# A helical minibinder against a Methylophaga winged helix-turn-helix protein

The surface covered by the binder combined a helical patch, rich in proline, leucine and arginine, with an adjoining loop and strands. It belonged to a winged helix-turn-helix domain-containing protein from Methylophaga sp., and the 89-residue binder laid two helices across it. All structures and binding outcomes here came from computational prediction, and none was measured in an experiment.

Target sequence: MNNPNIDNQALDAKYSSASGDRMALLKHLNEKRVTTLQAREELGVMSPAPRILELRRMGHNIITHRRYERDITGRNHYQAEYELIAGGAS

Starting binder: MSLERRLRRIIRGYRRDLRSLAREARAWIQEIRQARAQGLISEEQYRRKLRQVRAAYREALRELRELYQQQFDNAEAEDRARRRRRRRR

Modelled complex:
């Protein structure tokens, strides 16, 4: 018997990874600001920008601060720092 | 993994994330348009909400471009280092 549930489970796990990324971001944003670097290295969220847009659409009041830092090679980098504003609409 | 395969994987991820951002922004704009058409928000609220979505979308695009540019640069730097090691042998 061909078991389509196995294929659905694999697909669900893949899309659950995006849902899991949103949960991880939201959980940590309730405690502190989260930078793009922290999202990648501490939370395993490799592409936070799409997840943040999704969270904003869901009604979360997330503010993006831009940090402009010069790296060791002399190139300037933008790094987003996300902040969740609890308790109110912006 | 060859440089070409690494770059293709990076580009594929970038395109996937671009599609996700565009889809989300379009859906959000449609919700705002529907609210205006239904009289649930004023014309001023409508313009403000659209400005907010556009700004959020532009920020997400910038962050996405920077993220994938770094991945692209890292892949090329690692490939150069591998080629340099081979020439020394």

Each mutant carried one or two swaps in the binder and was compared with the reference, the best design up to that point.

## Helix 1 and the target's helical patch

The p.Leu21Ile mutant was a far better predicted binder than the starting design. Both side chains rested against target Pro50 and Leu53, so the contacts did not explain the gain. Isoleucine branches closer to the backbone and may have fitted this nonpolar patch more snugly. The mutant became the reference.

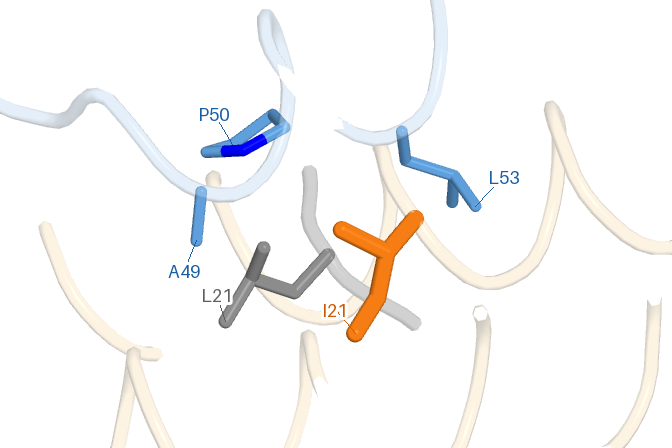
The p.Leu21Ile site with target Ala49, Pro50 and Leu53, showing the old side chain in gray, the new one in orange and the target's residues in blue. In every panel, a dashed line is a polar contact in that particular model; a bond that most other predictions lack is treated as absent in the text.

With p.Trp28Asp, predicted affinity was far lower, and the binder could not be placed reliably. The tryptophan had lain against target Leu53, Arg56 and Arg57. Aspartate suited the arginines in charge, but probably could not replace the broad ring covering them and the leucine.

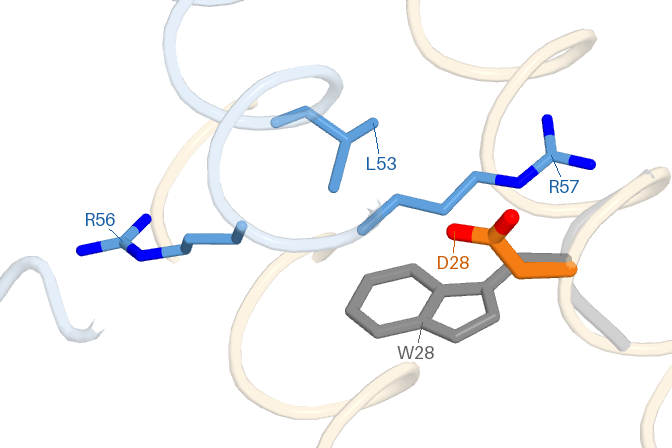
The p.Trp28Asp swap, overlaid on the reference pose, with target Leu53, Arg56 and Arg57.

## Contacts along both helices

The double swap p.Asp17Met + p.Leu67Ala made the modelled interaction much weaker. On helix 1, methionine still touched target Ser47 and Pro50 but lacked the aspartate's hydrogen bond to Ser47. On helix 2, leucine had met target Arg40 and Ser47, whereas alanine only grazed Arg40. Binder Leu64 also lost contact with target Ala49 and Pro50. Either swap could have been responsible.

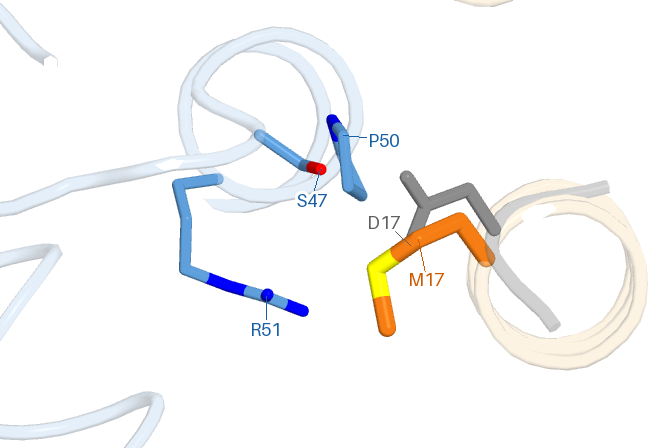
The p.Asp17Met swap with target Ser47, Pro50 and Arg51.

The p.Ala56Ser + p.Glu63Lys mutant was a much poorer predicted binder, with no dependable pose. On helix 2, Ala56 had only brushed target Leu53 and Arg56, while Glu63 had hydrogen-bonded to target Thr64 and Tyr82 and leaned on Ala80 and Tyr82. Reversing a charge near target Arg66 was a plausible cause, though the serine's share was unknown.

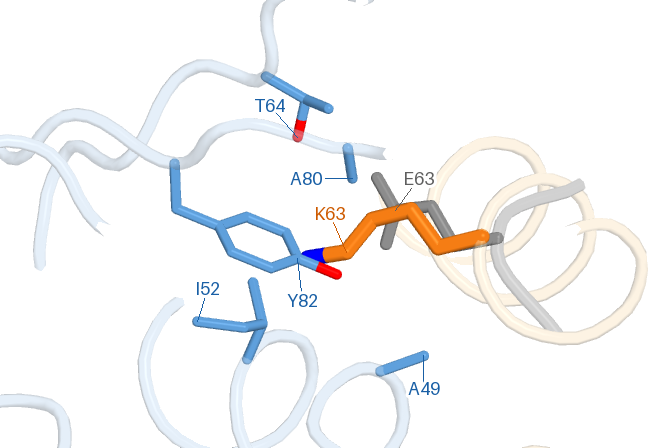
The p.Glu63Lys swap, overlaid on the reference pose, with target Ala49, Ile52, Thr64, Ala80 and Tyr82.

For p.Gln70Val, predicted affinity was lower. Valine kept this helix 2 position in contact with target His77 but could not make the glutamine's hydrogen bond to it, which may have accounted for the decline.

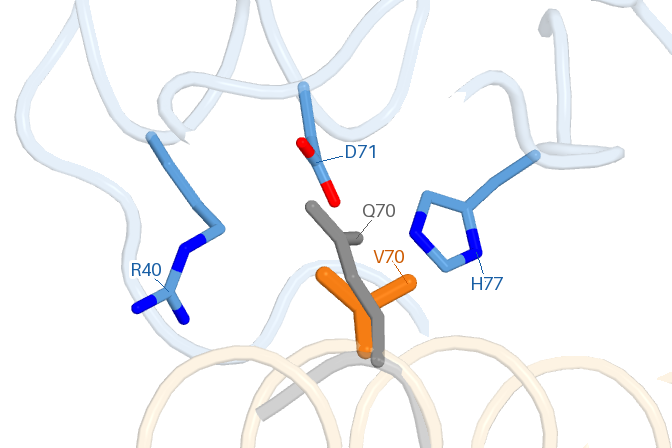
The p.Gln70Val swap with target Arg40, Asp71 and His77.

## Position 21 and the amino terminus

Under p.Ile21Leu + p.Leu67Tyr, the modelled interaction became far weaker and the binder's placement uncertain. The first swap undid the favorable isoleucine against target Pro50 and Leu53. The second put a large aromatic ring where leucine had met target Arg40 and Ser47. The reversal alone could have explained a large drop, so the tyrosine's effect remained unclear.

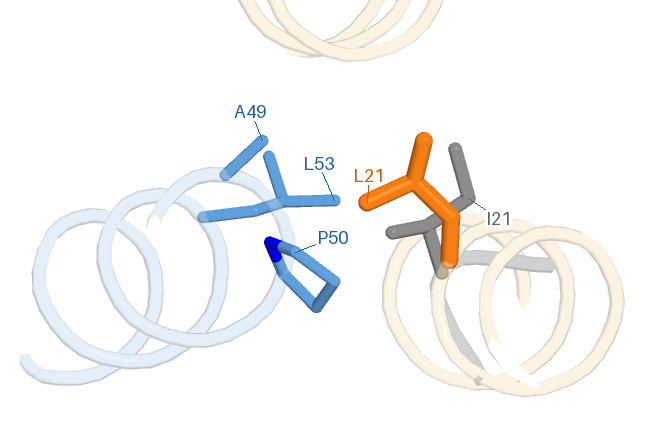
The p.Ile21Leu swap with target Ala49, Pro50 and Leu53.

The combination p.Ile21Leu + p.Ala25Leu gave a far poorer predicted binder. Leu21 still reached target Pro50 and Leu53. One turn along helix 1, Ala25 had lightly touched Leu53, but the larger leucine found no consistent partner, and binder Leu64 lost target Ala49. Crowding was possible, although the reversal at position 21 again clouded the reading.

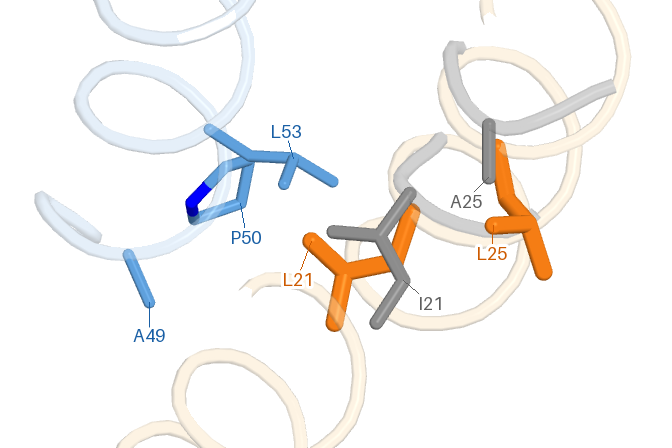
The p.Ile21Leu + p.Ala25Leu swaps with target Ala49, Pro50 and Leu53.

Predicted affinity was lower with p.Met1Phe. Neither side chain at this terminal loop position held a lasting contact with the target, so the interface offered no explanation.

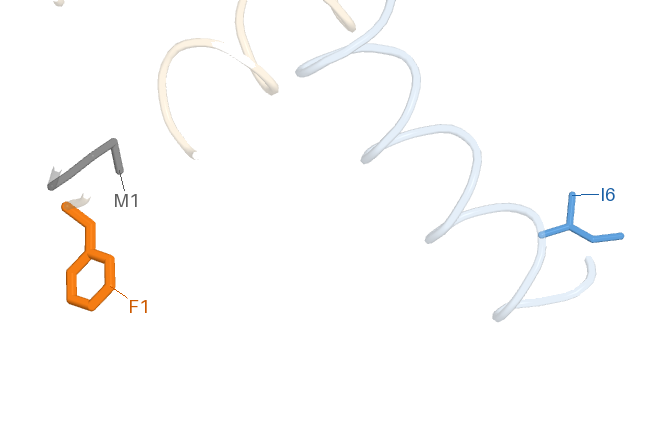
The p.Met1Phe swap with target Ile6.

## Helix 2 and the target's strands

The p.Glu63His swap left the modelled interaction much weaker. Histidine kept contact with target Ala80 but lost the hydrogen bonds to Thr64 and Tyr82, and the binder shifted on the target. This single swap suggested that the site favored a carboxylate over a largely neutral ring.

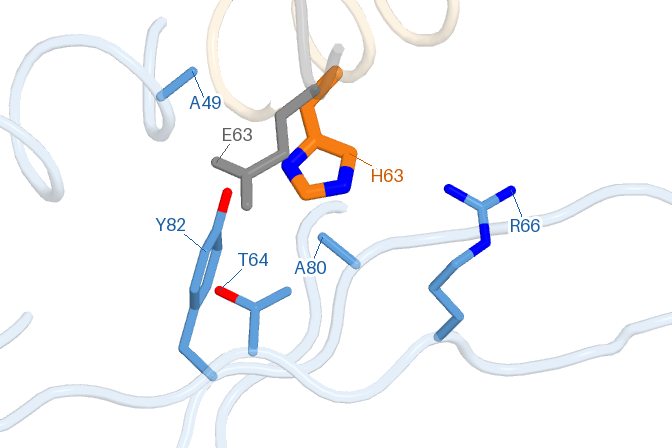
The p.Glu63His swap with target Ala49, Thr64, Arg66, Ala80 and Tyr82.

The p.Glu66Leu + p.Glu78Asp mutant was a better predicted binder. Binder Glu66 had formed a salt bridge with target Arg66; leucine gave that up and just grazed target Tyr78, while binder Glu59 gained a bridge to the arginine. Binder position 78 had no persistent contact with either acid. The new pairing may have compensated for the old, but neither swap could be credited alone. Both were carried into the new reference.

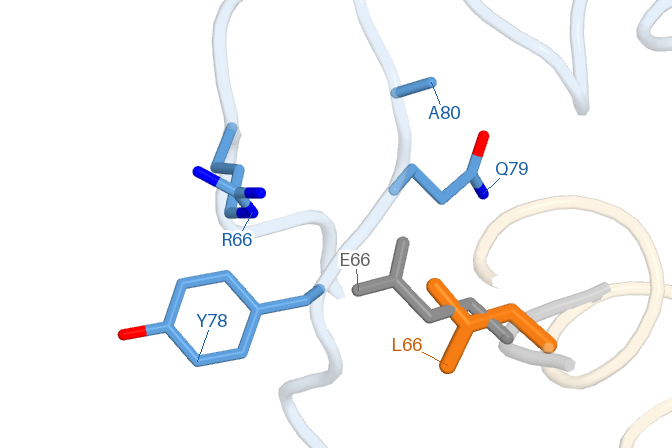
The p.Glu66Leu swap with target Arg66, Tyr78, Gln79 and Ala80.

## Polar and aromatic contacts across the site

With p.Asp17Ser + p.Glu59Ile, predicted affinity was much lower and no trustworthy pose emerged. Binder Asp17 had hydrogen-bonded to target Ser47 and touched Pro50, while binder Glu59 had met target Thr64 and paired with Arg66. Removing an acid from each helix probably cost polar anchoring on this basic surface, but the two effects could not be separated.

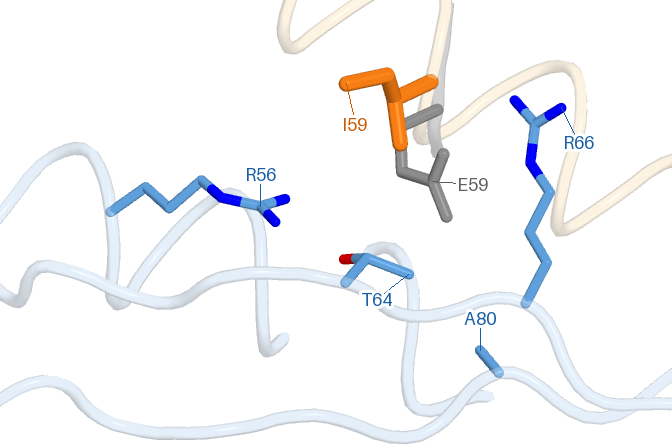
The p.Glu59Ile swap with target Arg56, Thr64, Arg66 and Ala80.

The p.Trp28Phe mutant was a far poorer predicted binder, and its position on the target was unresolved. As aspartate had fared similarly, the site over target Leu53, Arg56 and Arg57 seemed to need tryptophan's larger, electron-rich ring system, beyond aromatic character or complementary charge alone.

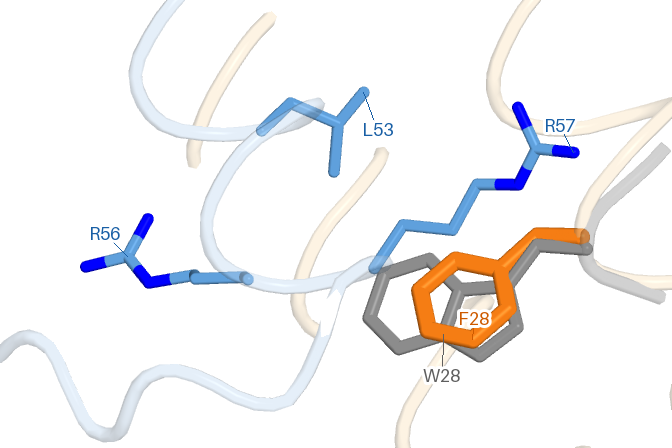
The p.Trp28Phe swap with target Leu53, Arg56 and Arg57.

The modelled interaction grew stronger with p.Glu63Asp + p.Asn74Asp. In the current reference, Glu63 had only skimmed target Thr36, Ala49, Ala80 and Tyr82. The shorter aspartate formed a salt bridge with target Arg66, hydrogen-bonded to Tyr82 and rested on Ala80. Farther along helix 2, Asn74 had lacked a regular partner, whereas Asp74 paired with target Arg75, albeit near the like-charged target Asp71. Binder Leu64 lost target Ala49. Either new salt bridge may have helped, and this mutant became the reference.

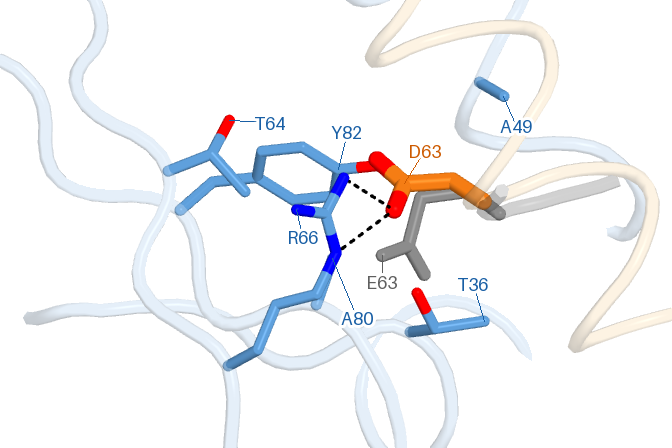
The p.Glu63Asp swap with target Thr36, Ala49, Thr64, Arg66, Ala80 and Tyr82.

Predicted affinity was essentially unchanged by p.Glu24Val. On helix 1, valine kept contact with target Leu53 and Glu54, shedding both the salt bridge to Arg57 and the repulsion from Glu54. Binder Arg16 gained a hydrogen bond to target Ser47, while binder Ser20 and Leu67 reached target Pro50 and Thr36, respectively. Gains and losses apparently cancelled, and the reference kept Glu24.

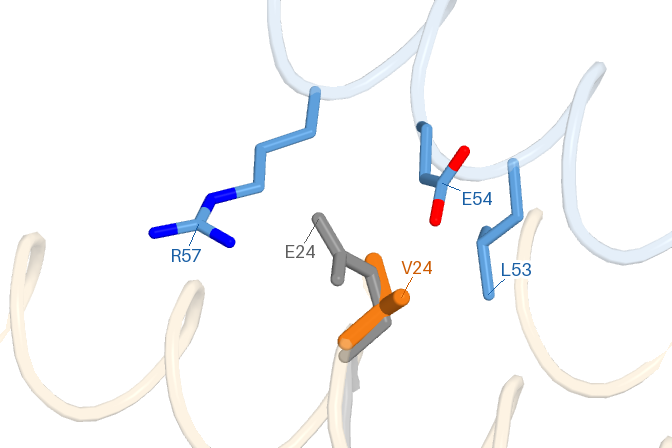
The p.Glu24Val swap with target Leu53, Glu54 and Arg57.

## Nonpolar contacts and the strand site

For p.Leu67Phe + p.Gln71Leu, the modelled interaction was weaker. Binder Leu67 had leaned on target Arg40, but phenylalanine lay against target Thr36, Met46 and Ser47 instead. Binder position 71 only brushed Arg40 with either side chain. The ring's extra partners may not have made up for leaving the arginine, though the second swap could also have mattered.

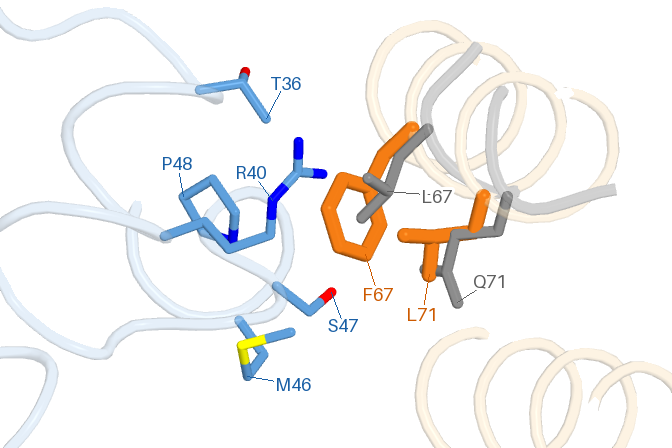
The p.Leu67Phe + p.Gln71Leu swaps with target Thr36, Arg40, Met46, Ser47 and Pro48.

The p.Ile21Phe + p.Asp63Ser mutant was a much poorer predicted binder and had no reliable placement. Phenylalanine may have been too bulky where isoleucine had fitted against target Pro50 and Leu53. Serine removed the charge from a position that had paired with target Arg66, hydrogen-bonded to Tyr82 and touched Ala80. Either change could have unsettled the interface.

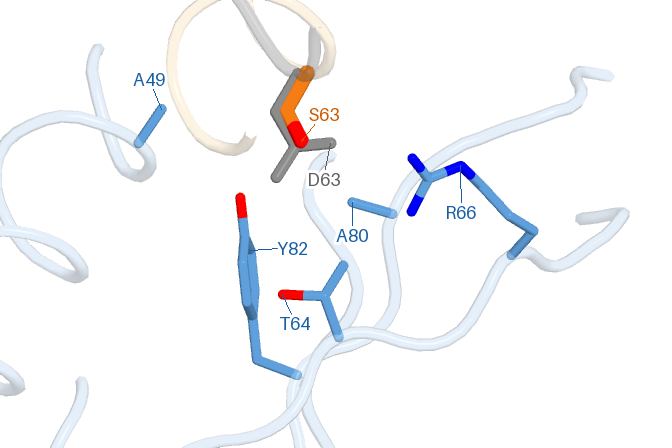
The p.Asp63Ser swap with target Ala49, Thr64, Arg66, Ala80 and Tyr82.

## What the target wanted from a binder

The best design carried p.Leu21Ile + p.Glu63Asp + p.Glu66Leu + p.Asn74Asp + p.Glu78Asp. It was a far better predicted binder than the start, with a confidently modelled interface.

Final binder: MSLERRLRRIIRGYRRDLRSIAREARAWIQEIRQARAQGLISEEQYRRKLRQVRAAYREALRDLRLLYQQQFDDAEADDRARRRRRRRR

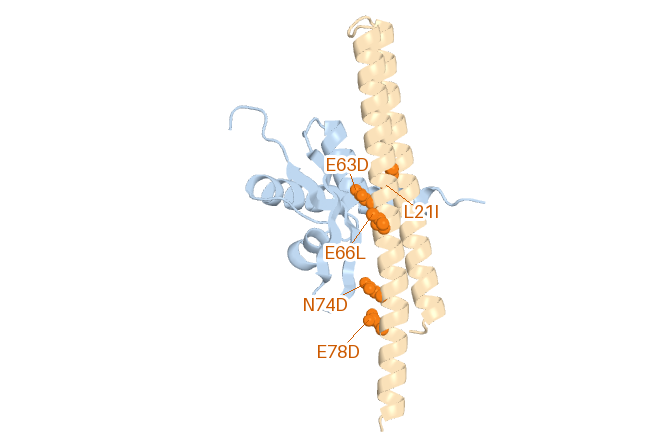
The whole final complex, with the target in pale blue, the binder in pale orange and side chains that differed from the start as orange spheres.

On helix 1, the predictions favored isoleucine at position 21 against target Pro50 and Leu53, and tryptophan at 28 across target Leu53, Arg56 and Arg57. Position 24 accepted either glutamate or valine. On helix 2, they favored an acid at 63, facing target Arg66 and Tyr82, and glutamine over valine at 70 beside target His77, although the final model no longer showed that hydrogen bond.

Support for other positions came only from paired swaps. The favored design kept binder Asp17 at target Ser47 and binder Glu59 at target Arg56 and Thr64. Its Leu66 and Leu67 lay against target Tyr78 and Arg40, respectively, and its Asp74 and Asp78 both paired with target Arg75.

The predictions argued most clearly against leucine at 21, a smaller side chain at 28 and histidine at 63. Mutants that removed acids at 17, 59 or 63, or replaced Leu67, all fared worse. Overall, the models favored closely fitted nonpolar side chains on the helical patch, with carboxylates placed to meet the surrounding arginines.